# Shaping a minibinder against FliW

A tryptophan on a strand of the bacterial flagellar assembly factor FliW forms part of a hydrophobic patch, together with a nearby phenylalanine, valine and isoleucine. Our binder, a 70-residue helical protein, lays its third helix across this patch, while its first helix and the following loop meet a proline-rich loop and the C-terminal tail of FliW.

Target sequence: MLTVSTTRFGDILIEEDRVIHFPEGLLGFPDQKAFIIQQHKPGSFFYWLQSINLPYLAFVIINPFLGEKDYLKELPPSDQLYFNGIEDGHTLALALVTIKPESVPPLTMNLVGPVIINLENRIGRQVVLSTTRFSCRHPLVLAQ

Starting binder: SEEEYFRLFFQIAEYQDSEFIFGSKEGREMLKDILVFVMVTLGPSEEEAEEIVDEFLERLEEEYRREKRQ

Modelled complex:
Amino acid sequence: MLTVSTTRFGDILIEEDRVIHFPEGLLGFPDQKAFIIQQHKPGSFFYWLQSINLPYLAFVIINPFLGEKDYLKELPPSDQLYFNGIEDGHTLALALVTIKPESVPPLTMNLVGPVIINLENRIGRQVVLSTTRFSCRHPLVLAQ
Amino acid sequence: SEEEYFRLFFQIAEYQDSEFIFGSKEGREMLKDILVFVMVTLGPSEEEAEEIVDEFLERLEEEYRREKRQ
């Protein structure tokens, strides 16, 4: 068991196999290499990608397919390769969410820089897609 | 202020599919989850956020029904 200190949730006790390792960190945070995923609350589709080393550092994440059901098939074939394993449950894809009340739109998700996690070995990486169809500040739209 | 929250909520709601949000209980509940979550990240407690969001959604739904019947 591991205790993770967080500013939002206090100290939380987790199984060590829940840690996701990011050998290259995240864009802008190359030194942050270990995170957990914590649901905001039961039933919410918002999650936090929480650093285990820095209590104040967490990123808001969402399943990008909730906002863009055709996300994968609308990507170029070269981009699609990063998502291999998603339909059989071996790969998890997440979009970082930005909340900026002063912006238009104020709520966006990054569809160009998804976080891709191999659930079998718990290695994650943030990749940069070649797509021009989607945006790093894509409006969060719930359809269907 | 409450007015500033409502303006933000309206901006978020404008991007959503009106038939999904107002035509289904699922859509309304998902929009509520978004608005409550956004508000909590700005400072208010979960309970306070839910009260303000419920008020907003009630007003918005009433406006939608009135416009739909015209």

All structures and binding effects here are computed predictions, with no laboratory measurement behind them. Each mutant carries one mutation and is compared with the reference, meaning the best design up to that point.

## The first helix and its loop

Binder Gln16 sits in the loop after helix 1 and hydrogen-bonds to the backbone of target Leu140 and Leu142. Gln16→Arg is predicted to diminish binding sharply. The mutant cannot be placed reliably on FliW, so we can only suppose that a long, charged side chain suits this stretch of the tail poorly.

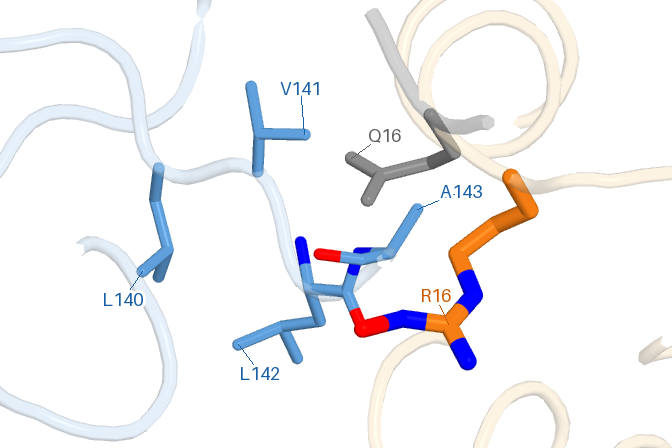
Gln16→Arg beside target Leu140, Val141, Leu142 and Ala143, with the old side chain gray, the new one orange and target residues blue. Throughout, dashed lines are the polar contacts of just the one model drawn; only those that persist from model to model count as bonds in the text.

Ile12→Thr changes a helix 1 residue that rests against target Pro106 and Leu107. This mutant is a much poorer predicted binder, and its docking is uncertain. Threonine keeps the β-branch but is smaller and polar, so it probably covers these nonpolar neighbours less well.

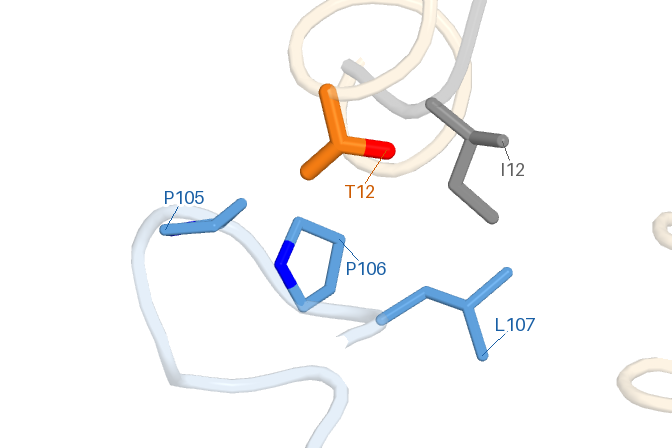
Ile12→Thr, overlaid on the reference pose, near target Pro105, Pro106 and Leu107.

## Helix 3 and the Phe45 loop

In helix 3, binder Asp33 lies against target Ser44 and Phe45, hydrogen-bonding to the serine and to the phenylalanine's backbone. Asp33→Ser underperforms badly in silico. No trustworthy complex emerges; serine may be too short to reach those partners, and it also gives up the negative charge.

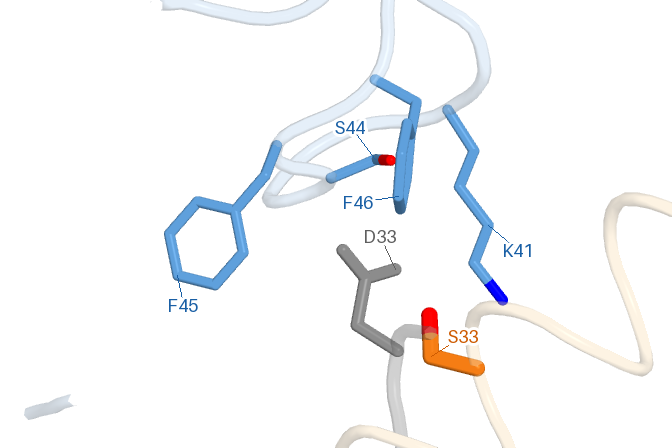
Asp33→Ser with target Lys41, Ser44, Phe45 and Phe46.

Next door, Ile34→Glu replaces a binder side chain nestled among target Phe45, Phe46 and Leu142. The mutant is predicted to bind more weakly. Glutamate still touches Phe46 and reaches Leu107, but loses Phae45 and Leu142. The likely cost is that of putting a carboxylate in greasy surroundings.

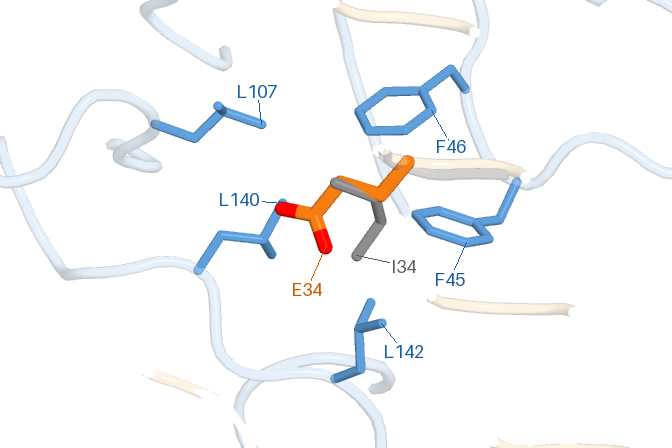
Ile34→Glu among target Phe45, Phe46, Leu107, Leu140 and Leu142.

## The tail backbone and the Lys41 loop

Back in the binder's loop, Gln16→Leu exchanges the amide that bonds to the backbone of target Leu140 and Leu142 for a hydrocarbon. Predicted binding falls steeply, and the binder's placement becomes doubtful. Leucine's side chain cannot make hydrogen bonds, and it apparently offers too little in return.

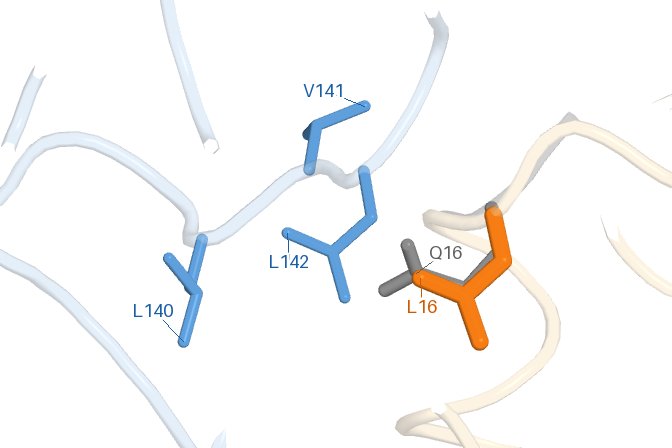
Gln16→Leu next to target Leu140, Val141 and Leu142.

Asp33→Glu lengthens the binder's acidic contact with target Ser44 and Phe45 by one methylene. This mutation is predicted to boost binding greatly, and the mutant becomes the reference. Glu33 gives up the bond to the Phe45 backbone, but keeps the other contacts and forms a salt bridge with target Lys41. Given the serine result, an acid with enough reach seems to suit this spot.

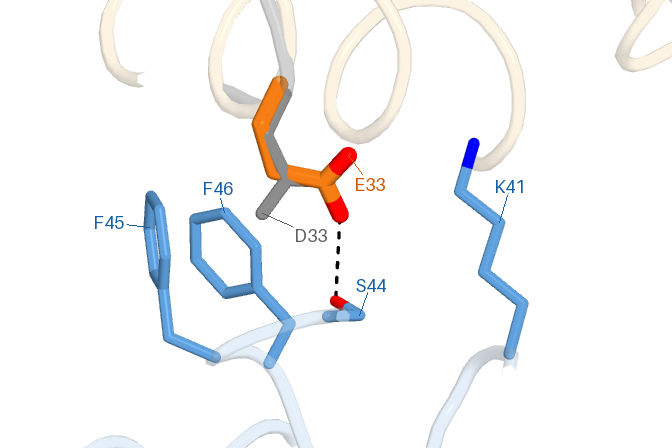
Asp33→Glu with target Lys41, Ser44, Phe45 and Phe46.

## Aromatics at the tail and the central patch

Binder Phe20, in helix 2, leans on target Leu142, Ala143 and Gln144. With Phe20→Tyr the design is a better predicted binder, so we carry the tyrosine forward alongside Glu33. In this model the ring touches only Ala143, and the contacts do not explain the gain. A hydroxyl may simply be comfortable at the edge of the interface.

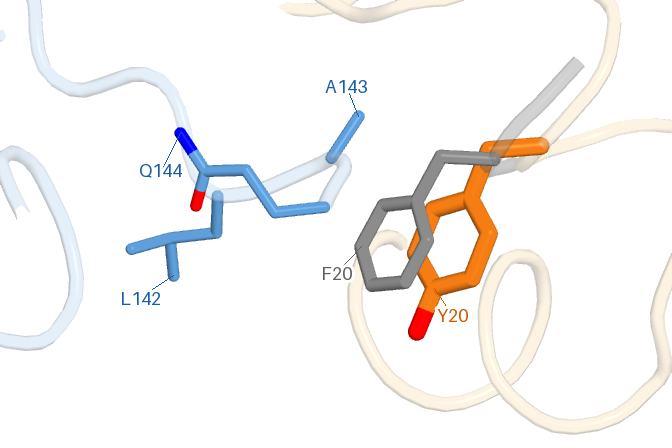
Phe20→Tyr beside target Leu142, Ala143 and Gln144.

Phe37→Tyr makes the same chemical change in helix 3, where the binder's ring is surrounded by target His40, Phe46, Trp48, Val60 and Ile99. Here the mutant is predicted to bind far more weakly, with no dependable binding mode. The pocket probably lacks either room or a hydrogen-bonding partner for the hydroxyl.

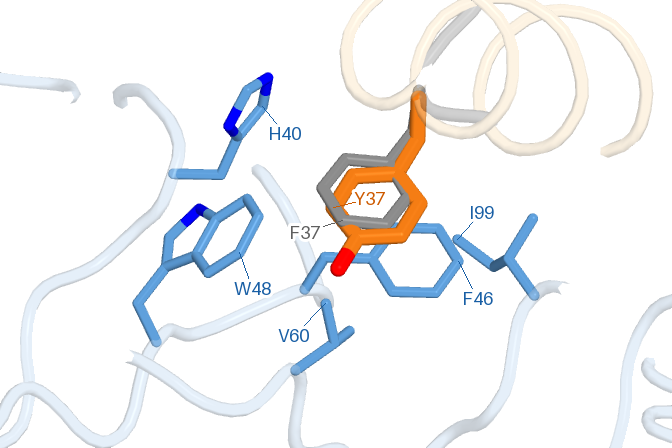
Phe37→Tyr, overlaid on the reference pose, among target His40, Phe46, Trp48, Val60 and Ile99.

In the current reference, binder Gln16 touches target Val141 as well as bonding to the backbone of Leu140 and Leu142. Gln16→Tyr outperforms that design in silico and takes over as the reference. Tyr16 lies against Val141 and Gln144 and retains a hydrogen bond to the Leu142 backbone. Nearby, binder Tyr15 regains a contact with Val141, and the backbone of binder Asp17 bonds to Gln144. A flat ring may fit the tail in a way that arginine and leucine do not, although those were tried in an earlier background.

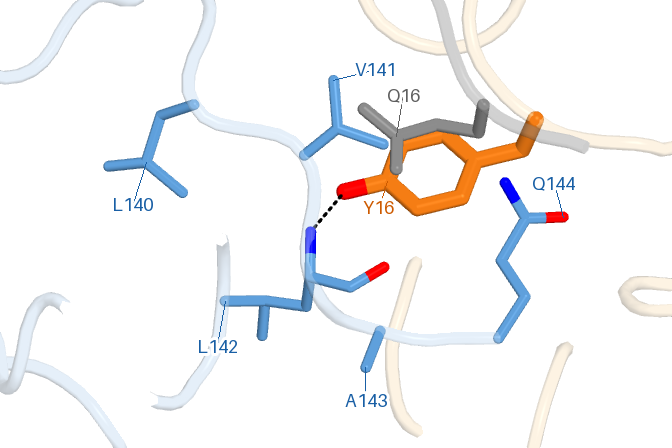
Gln16→Tyr along the target tail from Leu140 to Gln144.

## Around Ile99 and the proline-rich loop

Val38→Phe enlarges a helix 3 residue that contacts target Ile99 and Leu107. The result is a far poorer predicted binder. The ring keeps Ile99 but trades Leu107 for Pro101, while binder Gln11 loses target Pro106 and binder Thr41 loses Ile99. It looks as though the extra bulk props the surfaces apart.

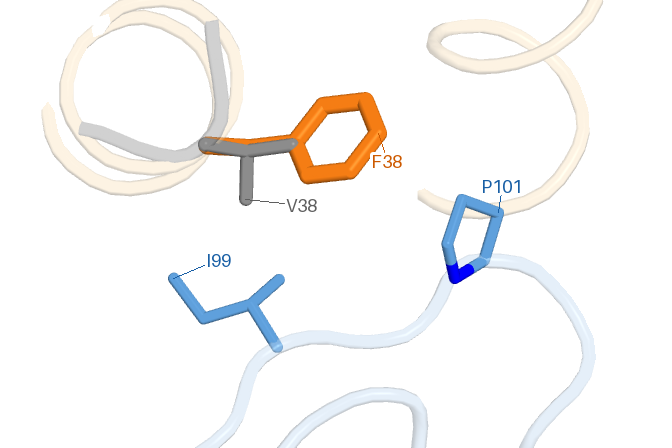
Val38→Phe near target Ile99 and Pro101, with the reference binder overlaid on the mutant's pose.

Phe37→Gln puts a flexible amide in place of the binder ring held by target His40, Phe46, Trp48, Val60 and Ile99. It is predicted to diminish binding severely. Glutamine reaches only Phe46 and Val60, and the binder shifts: its Thr41 leaves target Trp48, Tyr15 leaves Pro139, and Asp17 loses its bond to Gln144. Such distant losses suggest that the phenyl ring positions the whole binder.

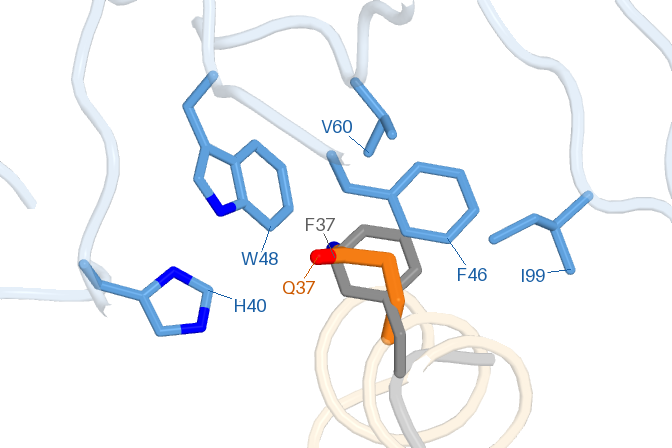
Phe37→Gln with target His40, Phe46, Trp48, Val60 and Ile99.

On helix 1, binder Leu8 meets target Pro101 and Pro106. Leu8→Met leaves predicted binding essentially unchanged, and the reference keeps leucine. Methionine touches the same prolines, so either of these similarly sized nonpolar side chains seems adequate.

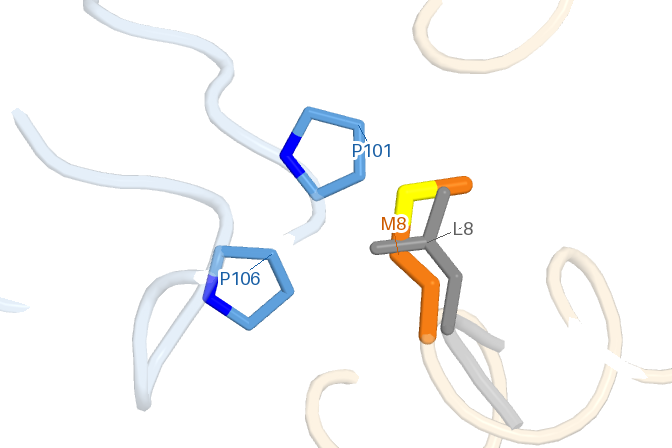
Leu8→Met against target Pro101 and Pro106.

Phe37→Leu sets an aliphatic side chain where the binder's ring meets target Trp48 and the rest of the pocket. The mutant underperforms by a wide margin in silico, and no convincing complex is found. Hydrophobicity alone appears insufficient. Taken with tyrosine and glutamine, this points to a pocket that wants phenylalanine's size, flatness and lack of polarity together.

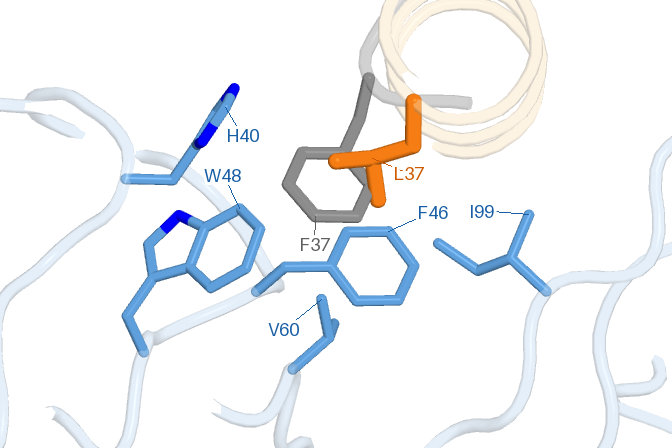
Phe37→Leu among target His40, Phe46, Trp48, Val60 and Ile99.

## Along the C-terminal tail

Binder Asp17, in the loop, contacts the target only through its backbone hydrogen bond to Gln144. Asp17→Leu is predicted to bind much more weakly. Leu17 makes no lasting contact, and helix 1 rearranges. Binder Leu8 and Gln11 leave target Pro106 and Ile12 leaves Leu107, while Leu8 picks up Glu102 and Tyr15 picks up Val104 and Pro106. Aspartate often stabilizes turns, so it may be shaping the binder's own loop.

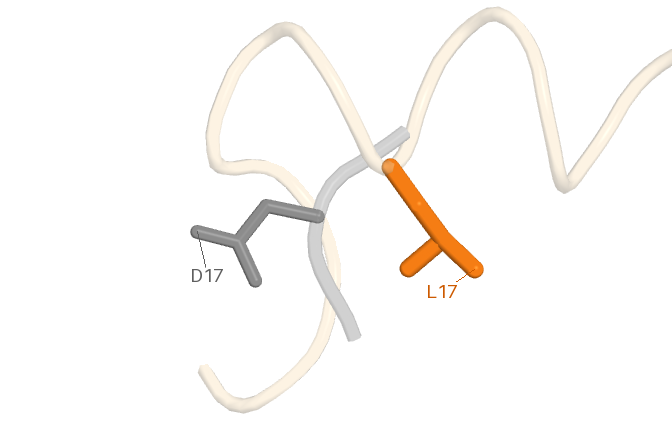
Asp17→Leu, with the reference binder overlaid on the mutant's pose and no target residue close enough to draw.

Binder Tyr15, in helix 1, spans target Pro105, Pro139 and Val141, and its backbone bonds to Gln144. Tyr15→Ile makes a poorer predicted binder. Isoleucine retains only Val141, and binder Ile12 loses target Leu107, though Glu33 regains contact with Ser44. The broad ring presumably bridges the proline-rich loop and the tail, which isoleucine is too short to do.

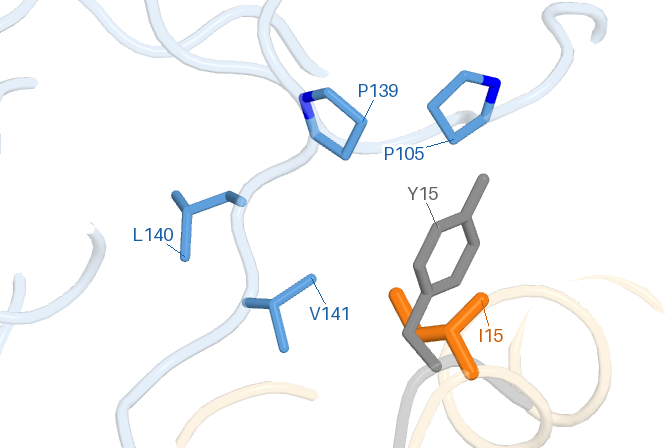
Tyr15→Ile with target Pro105, Pro139, Leu140 and Val141.

Met30→Asp introduces a charge where helix 3 touches target Phe45 and Leu142. The mutant performs about as well as the reference in silico, and methionine stays. Aspartate keeps both neighbours, and binder Glu33 again touches target Ser44. Position 30 may be exposed enough for a carboxylate to remain solvated, unlike position 34.

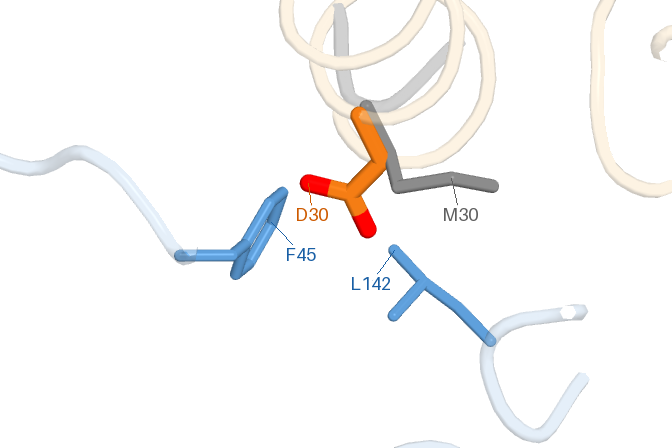
Met30→Asp beside target Phe45 and Leu142.

Asp17→Tyr places an aromatic ring on the loop residue whose backbone bonds to target Gln144. The mutation is predicted to diminish binding heavily, and the model cannot settle on a reliable pose. As with leucine, a bulky replacement may disturb a loop conformation that aspartate supports, though the contacts cannot confirm this.

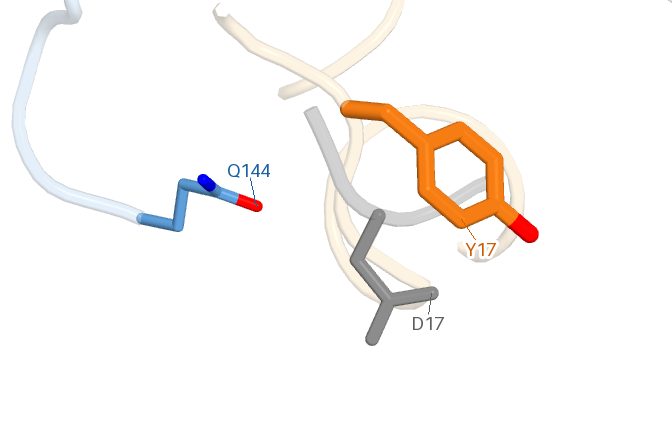
Asp17→Tyr, overlaid on the reference pose, near target Gln144.

## The interface as a whole

The best design combines Asp33→Glu, Phe20→Tyr and Gln16→Tyr. It is a far better predicted binder than the starting design, and its interface is modelled with confidence.

Final binder: SEEEYFRLFFQIAEYYDSEYIFGSKEGREMLKEILVFVMVTLGPSEEEAEEIVDEFLERLEEEYRREKRQ

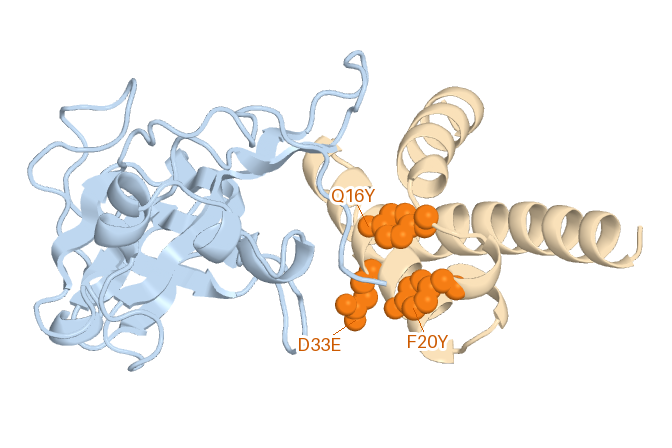
The final complex, with the target pale blue, the binder pale orange and the side chains that differ from the start shown as orange spheres.

The predictions favor a binder anchored by phenylalanine at position 37, in the pocket formed by target His40, Phe46, Trp48, Val60 and Ile99. Around it they favor nonpolar side chains of modest size: Ile34 against target Phe46 and Leu142, Val38 against Ile99 and Leu107, and Ile12 against Pro106 and Leu107. Position 33 does best with glutamate, although its salt bridge to target Lys41 is absent from the final model, where it touches only Phe45 and binder Glu46 pairs with the lysine.

Along the target's tail, the models prefer tyrosines at binder positions 15, 16 and 20, with aspartate retained at 17. There is some freedom at position 8, which accepts leucine or methionine, and at 30, which accepts methionine or aspartate. The changes to avoid, on these predictions, are replacing Phe37 even with a close relative, adding bulk at 17 or 38, introducing polarity at 12 or charge at 34, shortening 15 or 33, and putting arginine or leucine at 16.